# Designing a nanobody against a phage tail assembly chaperone

The target is a phage tail assembly chaperone protein (E, or 41 or 14) from Burkholderiales, possibly a single domain of it. The nanobody's site is a largely helical surface, bordered by loops, that mixes hydrophobic and acidic side chains.

Target sequence: MTSTTPPTAATVEEATTPAPADNTIILDTPLQRGTTTIAEITLRKPSAGELRGLSLQRLHQADTDEILKLLPRITTPTLTPPECARLDPADLSEAGGHIISFLLKKAVRESVLQTA

Starting nanobody: EVQLLESGGGEVQPGGSLRLSCAASGFTVSDNLMSWYRQAPGKQREWVSYISDEGITGYAESVKGRFTISRDNAKNTLYLQMSSLRAEDTAVYYCAKILDLKYIFRYNEDYAVWGQGTLVTVKP

Predicted starting complex, target first:
Amino acid sequence: MTSTTPPTAATVEEATTPAPADNTIILDTPLQRGTTTIAEITLRKPSAGELRGLSLQRLHQADTDEILKLLPRITTPTLTPPECARLDPADLSEAGGHIISFLLKKAVRESVLQTA
Amino acid sequence: EVQLLESGGGEVQPGGSLRLSCAASGFTVSDNLMSWYRQAPGKQREWVSYISDEGITGYAESVKGRFTISRDNAKNTLYLQMSSLRAEDTAVYYCAKILDLKYIFRYNEDYAVWGQGTLVTVKP
């Protein structure tokens, strides 16, 4: 009596077209950190505290300075402000798109959470 | 079939106004993030403005205060009201249904459905 079939999860995950995670940017221009190369970064939705000191209006307008202030707070690996300032413009533009995606559906709810 | 048909382009004097229209079929404009882009001769296509499904709008710095994006849900139509036009606004203007928001500012034609474009010429 065969009670188990080998799981195929590993072979499914090894399928030929792995997509990056929804919040992950594969950098067109990797960042150099000493001997380490950062080839991708993952963004997460900011908490209300992480938006402190930032203008939601300027973030909605894709303001470069505002995006650069937010990125060190929400990136994995955590990027320093100088590293963010050295991002390829194409990678920065993609980061802006992710940030807008986080904010467009949740701006009012983030304000409510801030008061909780 | 998803289609976008731009209209309203033409020649205008500096300081003039135009209203561009984008008639959509095959999907509901108000359920989607819609955007305008433009492409000047010899330049890459650039983002101009968006309106989200919730009605939140954004504008490129070069057009802020002069252009207004809007929609008419009953007509399933997107608009771009352009005023205070300048020679640098001369371009083919494209309406787009955005398929992946992360590429809205980083132009990639594969992540939107495009119209055919309408030419705006601002003559000196």

All structures here are predicted, and every effect on binding is computed from them rather than measured. Residues are numbered sequentially along each chain, not by an antibody scheme. Each candidate is built from and compared with the reference, the best design so far, which is initially the starting nanobody.

## 1. Lys102→Val/Phe105→Leu

What happens when two CDR3 residues become smaller and aliphatic?

Result: The predicted effect is negative. In the reference, Lys102 lies against target His98, while Phe105 nestles among target Ala62, Ser93, Gly96, Gly97 and Ile100. Glycines leave a helix face open to a flat ring, which leucine may cover poorly. However, the candidate has no reliable pose, and neither substitution can be blamed alone. Both are dropped.

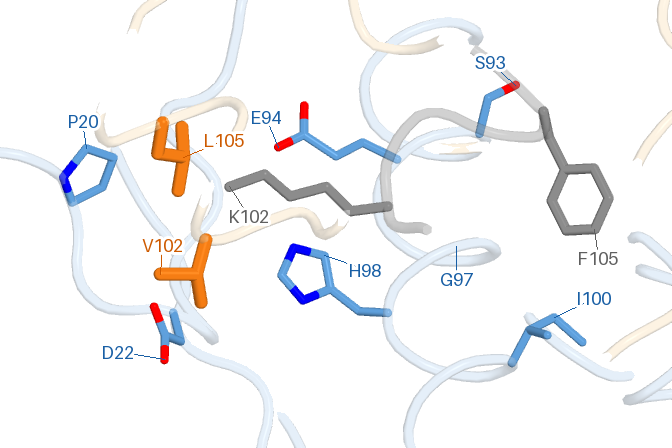
Lys102→Val/Phe105→Leu laid onto the reference pose near target His98, Gly97 and Ile100, with old side chains gray, new ones orange and target residues blue. The close-ups each come from a single predicted structure, whose polar contacts are dashed; some don't hold up in repeat predictions, and the text doesn't count them.

## 2. Tyr50→Trp/Tyr59→Trp

Do larger rings in CDR2 make a difference?

Result: The predicted effect is neutral, so the reference stays. Trp50 keeps the tyrosine's hydrogen bond to the backbone of target His60 and its contact with Leu104, and adds packing against His60 and Ile100. Trp59 trades a backbone hydrogen bond to target Gln61 for contact with Gln57.

The pose also shifts: binder Trp47 meets target Gln61, while binder Ser52 and Lys64 lose target Leu104 and Gln61, respectively. Gains and losses appear to cancel.

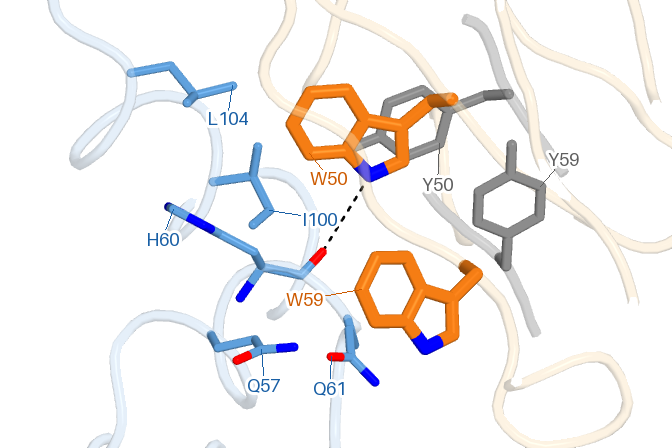
Tyr50→Trp/Tyr59→Trp with target Gln57, His60, Gln61, Ile100 and Leu104.

## 3. Lys102→Tyr

How does an aromatic ring fare in place of this CDR3 lysine?

Result: It has a negative predicted effect and is not kept. Lysine rests on target His98, whereas the tyrosine candidate cannot be placed with confidence. With target Asp22 and Glu94 nearby, a flexible, positive side chain may suit this spot better.

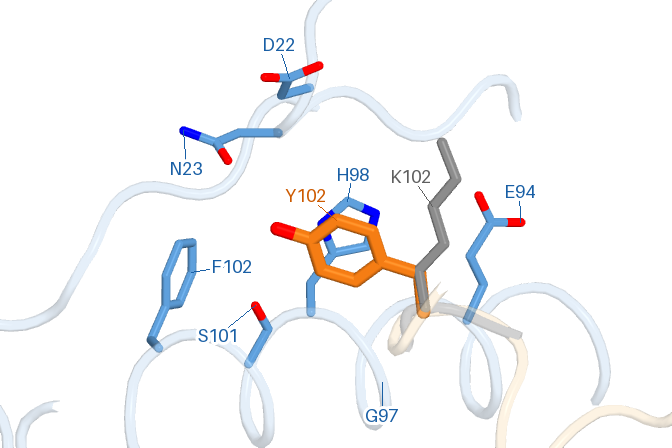
Lys102→Tyr laid onto the reference pose near target Asp22, Glu94 and His98.

## 4. Phe105→Tyr

What does adding a hydroxyl to this CDR3 ring do?

Result: The predicted effect is negative, and phenylalanine stays. Its ring sits against target Gly96, Gly97 and Ile100, where a hydroxyl may lack room or a hydrogen-bond partner. No dependable pose is available to check that inference.

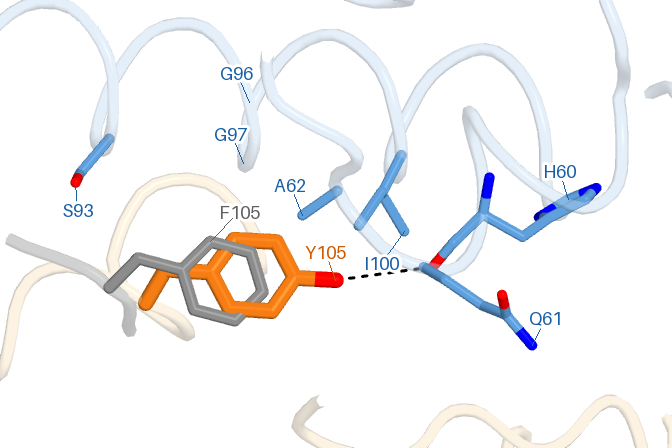
Phe105→Tyr with target Ala62, Gly96, Gly97 and Ile100.

## 5. Arg106→Gly

What if this CDR3 side chain is removed altogether?

Result: Removal is negative in the prediction, so arginine remains. Arg106 forms salt bridges with target Asp28, Asp91 and Glu94 and leans on Ala90, Ser93 and Glu94. The candidate finds no convincing pose, probably because glycine offers this acidic cluster no charge and may also loosen the loop.

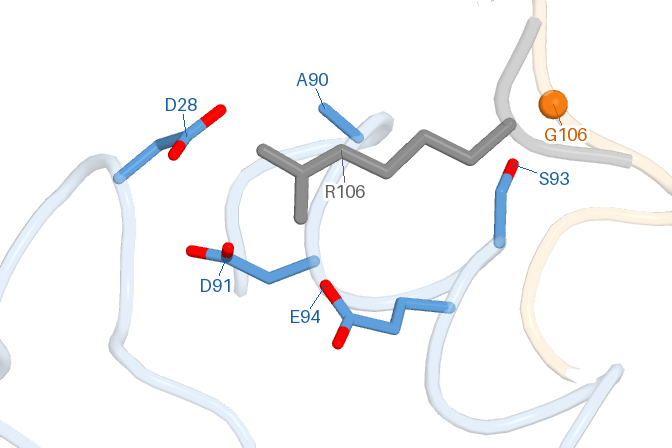
Arg106→Gly with target Asp28, Asp91 and Glu94.

## 6. Tyr50→His/Phe105→Gln

How do smaller polar residues fare at these CDR2 and CDR3 positions?

Result: Together they have a negative predicted effect and are discarded. Tyr50 hydrogen-bonds to the backbone of target His60 and touches Leu104, while Phe105 covers the patch around target Gly97. Lost hydrophobic surface is a plausible cause, but the candidate's placement is uncertain and the two effects cannot be separated.

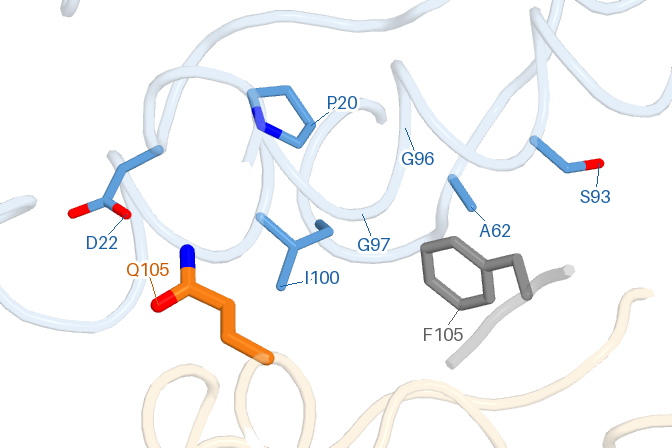
Phe105→Gln laid onto the reference pose near target Ala62, Gly97 and Ile100.

## 7. Glu54→Phe/Lys102→Thr

What follows from replacing a charged residue in each of CDR2 and CDR3?

Result: The predicted effect is negative, leaving the reference unchanged. Glu54 only grazes target Lys105, and Lys102 contacts target His98; the new residues have no trustworthy placement. The outcome fits a preference for positive charge at binder position 102, though Phe54 could also contribute.

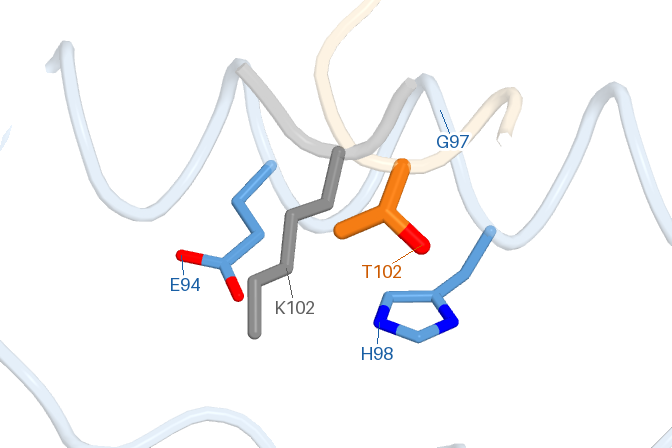
Lys102→Thr with target Glu94, Gly97 and His98.

## 8. Leu101→Asn

Does polarity matter here in CDR3 when size stays similar?

Result: The predicted effect is strongly negative, and leucine is retained. Binder Leu101 presses against target Ser101 and Leu104, while the asparagine candidate yields no reliable complex. An amide here would probably give up water without gaining adequate hydrogen bonds in return.

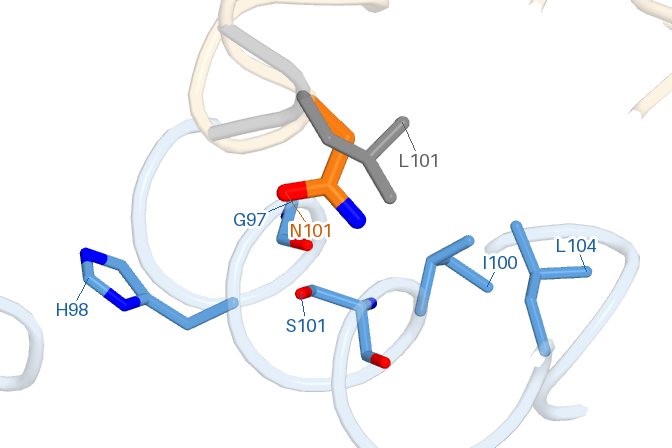
Leu101→Asn laid onto the reference pose near target Ile100, Ser101 and Leu104.

## 9. Arg106→Tyr

What about a large, neutral ring in place of the CDR3 arginine?

Result: This candidate is set aside with a strongly negative predicted effect. Tyrosine cannot reproduce the salt bridges to target Asp28, Asp91 and Glu94, and no clear pose emerges. It fares worse than glycine, perhaps because awkward bulk compounds the loss of charge.

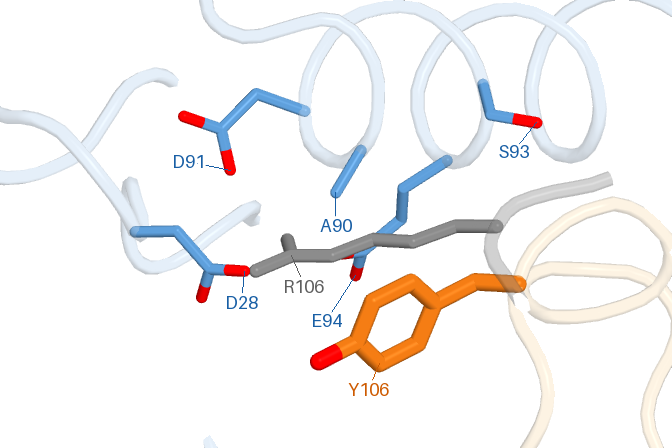
Arg106→Tyr with target Asp28, Asp91 and Glu94.

## 10. Phe105→Arg

How does CDR3 respond to an extra positive charge?

Result: The predicted effect is negative, so Phe105 stays. The target patch it covers, including Ala62, Gly96 and Ile100, is uncharged. Arginine would probably be partly buried without a countercharge, although its actual placement is unresolved.

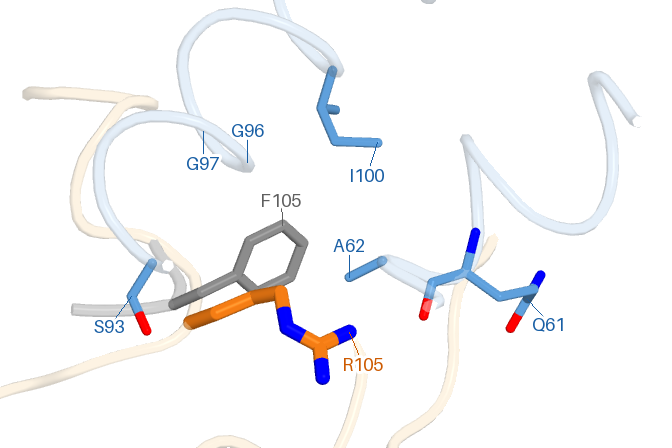
Phe105→Arg laid onto the reference pose near target Ala62, Gly96 and Ile100.

## 11. Leu33→Gly

What happens when a CDR1 leucine is cut back to glycine?

Result: A negative predicted effect rules it out. Leu33 only brushes target Leu104, so direct contact hardly explains why the candidate lacks a credible pose. Leucine may support the neighbouring binder loops, or glycine may make CDR1 too mobile.

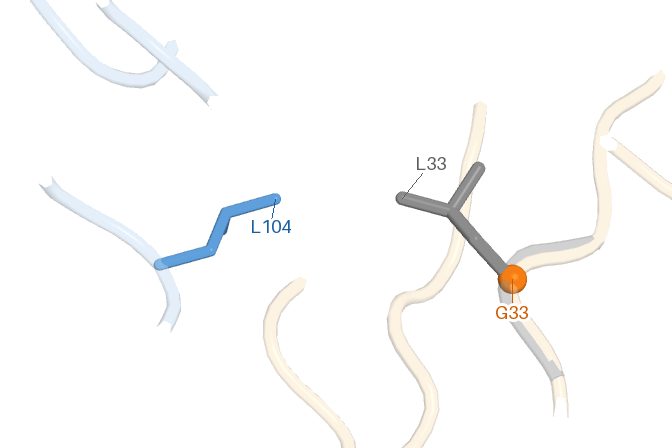
Leu33→Gly laid onto the reference pose near target Leu104.

## 12. Leu101→His/Lys102→Ile

What if these CDR3 neighbours exchange polar and hydrophobic character?

Result: The predicted effect is strongly negative, and neither substitution is kept. In the reference, Leu101 meets target Ser101 and Leu104, and Lys102 meets target His98. The candidate's contacts cannot be established. Either change could be costly, since both a polar residue at 101 and an uncharged one at 102 are unfavorable in earlier candidates.

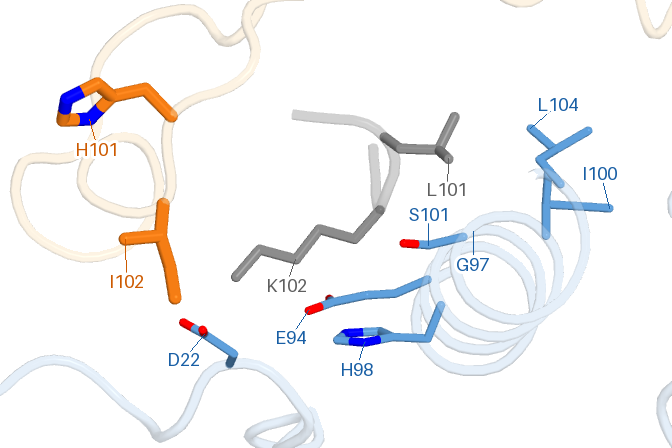
Leu101→His/Lys102→Ile laid onto the reference pose near target His98, Ser101 and Leu104.

## 13. Arg106→Ser

Can a small polar residue take over from the CDR3 arginine?

Result: Serine's predicted effect is negative, and the reference holds. No well-defined complex replaces the one with salt bridges to target Asp28, Asp91 and Glu94. A short, neutral side chain presumably can neither span these acids nor offset their charge.

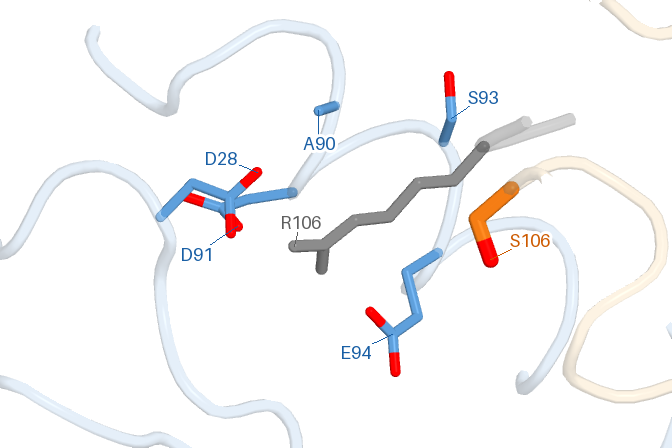
Arg106→Ser with target Asp28, Asp91 and Glu94.

## 14. Phe105→Trp

How does a larger aromatic fare at this CDR3 position?

Result: The predicted effect is strongly negative, so phenylalanine is kept. It fits between target Ala62 and the helix bearing Gly96 and Gly97, whereas tryptophan gives no dependable pose. The larger ring may not fit; together with the tyrosine result, this suggests that aromatic character alone is not enough.

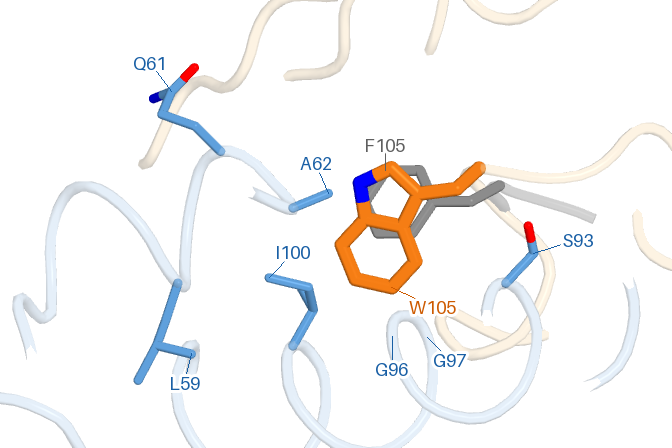
Phe105→Trp laid onto the reference pose near target Ala62, Gly96, Gly97 and Ile100.

## 15. Tyr111→Lys

What does a positive charge near the end of CDR3 do?

Result: The predicted effect is positive, and this candidate becomes the reference. Neither residue makes a steady target contact, and binder Ser52 loses its packing against target Leu104, so the contacts do not explain the gain. An influence on loop shape or overall charge is possible.

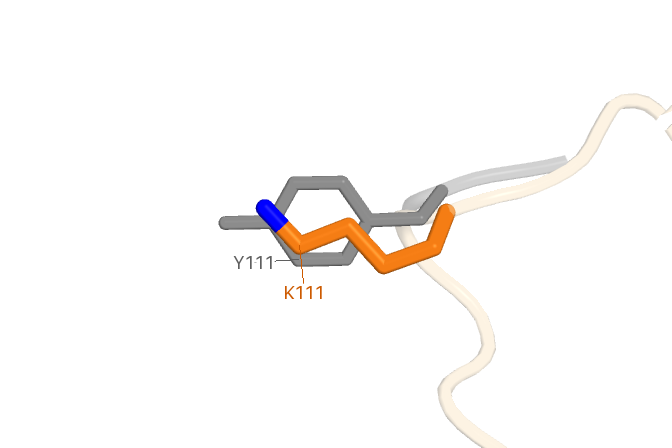
Tyr111→Lys, with the old binder laid onto the new pose and no target residue close enough to draw.

## 16. Lys102→Arg/Tyr103→Phe

Do two conservative CDR3 substitutions change anything?

Result: Their predicted effect is positive, and both join Lys111 in the reference. Arg102 keeps the contact with target His98 and also reaches Asp22, touching it and hydrogen-bonding to its backbone. Phe103, like the tyrosine, only skims target Glu94. Arginine preserves the charge while offering more hydrogen-bond donors, a plausible explanation, though neither substitution is tested alone.

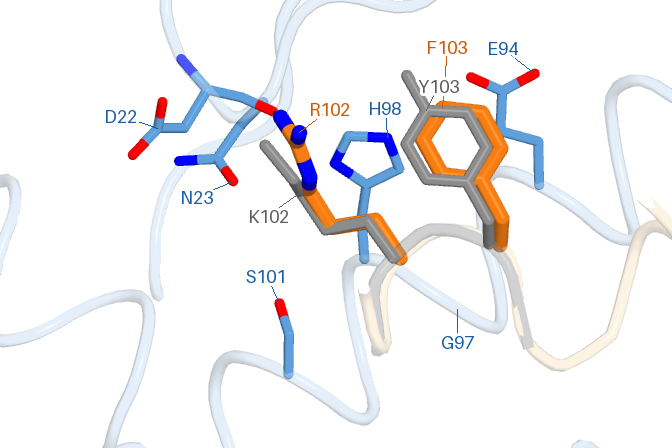
Lys102→Arg/Tyr103→Phe with target Asp22, Glu94 and His98.

## 17. Ile56→Tyr/Arg106→Lys

What comes of pairing a new CDR2 ring with a charge-preserving CDR3 substitution?

Result: The pair has a strongly negative predicted effect and is dropped. Tyr56 contacts target His60 and Leu104 as isoleucine does, and binder Ser52 regains target Leu104. Lys106 keeps salt bridges to target Asp28 and Glu94 but loses Asp91, along with the packing against Ala90 and Ser93. Arginine's broad guanidinium group seems to span this cluster better, although Tyr56 may share responsibility.

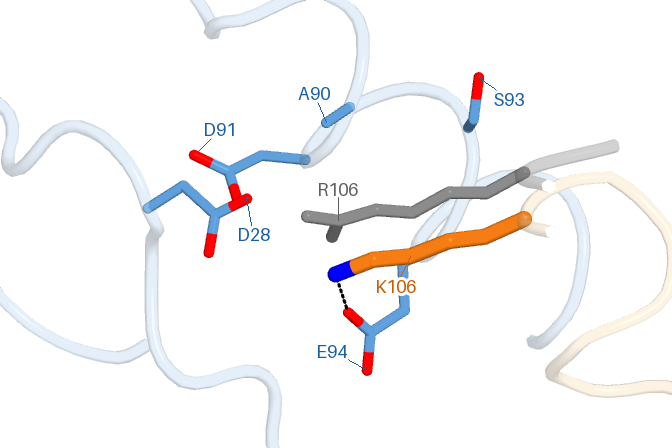
Arg106→Lys with target Asp28, Ala90, Asp91, Ser93 and Glu94.

## 18. Leu33→Phe/Leu101→Ile

What if leucines in CDR1 and CDR3 change shape but stay hydrophobic?

Result: The predicted effect is positive, and both substitutions enter the reference. Where Leu33 scarcely reaches target Leu104, Phe33 rests on both Leu104 and Val112. Ile101 keeps target Ile100 and Ser101 but exchanges Leu104 for Val112, with which it also forms a backbone-to-backbone hydrogen bond.

Nearby, binder Asp100 gains target Leu113 and Gln114, and binder Arg102 moves its packing from target Asp22 to Leu113. Together, the substitutions appear to provide a hydrophobic seat for the target's C-terminal stretch.

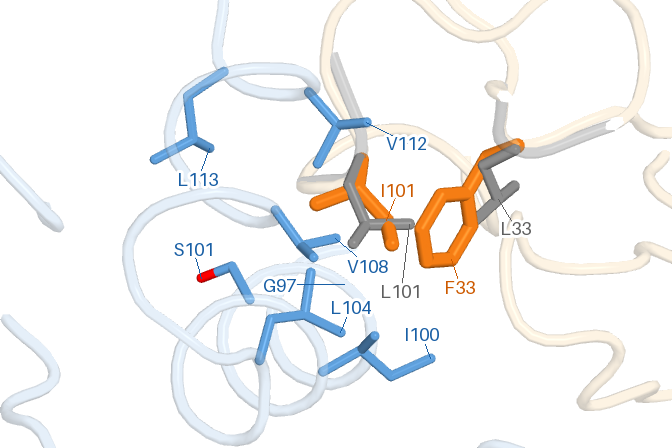
Leu33→Phe/Leu101→Ile with target Ile100, Ser101, Leu104, Val112 and Leu113.

## 19. Asp53→Ser

How does a small neutral residue fare in place of this CDR2 acid?

Result: With a positive predicted effect, this candidate becomes the reference. Both residues make only glancing contact with target Val108, but binder Phe33 now packs against that valine, and binder Arg106 regains target Ser93. Removing a charge beside a hydrophobic surface may let the surrounding interface settle closer.

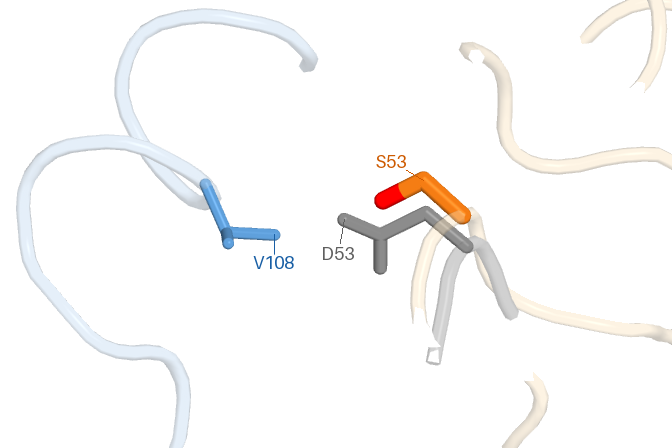
Asp53→Ser with target Val108.

## The resulting design

The best design overall: EVQLLESGGGEVQPGGSLRLSCAASGFTVSDNFMSWYRQAPGKQREWVSYISSEGITGYAESVKGRFTISRDNAKNTLYLQMSSLRAEDTAVYYCAKILDIRFIFRYNEDKAVWGQGTLVTVKP

It carries Leu33→Phe/Asp53→Ser/Leu101→Ile/Lys102→Arg/Tyr103→Phe/Tyr111→Lys. Relative to the start, the combined predicted effect is strongly positive, and the interface is modelled with confidence.

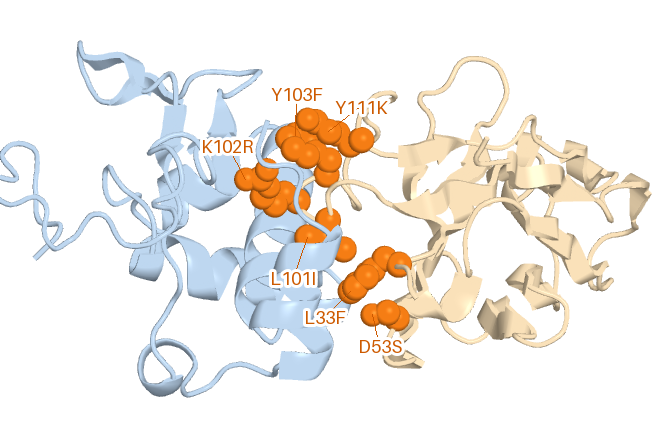
The whole final complex, with the target pale blue, the binder pale orange and side chains that differ from the start as orange spheres.

## What this target wants from a binder

The predictions favor an interface anchored by CDR3, with Arg106 in the target's cluster of Asp28, Asp91 and Glu94, and Phe105 on the helix face at target Gly96 and Gly97. They also favor an aliphatic residue at binder position 101 and a long, positive one at 102. Phe33 and Ile101 together extend hydrophobic contact to target Val112.

In CDR2, Tyr50, Thr57 and Tyr59 hydrogen-bond to the target's His60–Gln61 segment, and enlarging both tyrosines brings no predicted gain. Binder Ser53 and Lys111 are favored despite little or no direct contact.

The predictions argue against glycine at binder position 33, polar residues at 101 and loss of charge at 102. They also disfavor every candidate that replaces Phe105 or Arg106, even with a close chemical relative.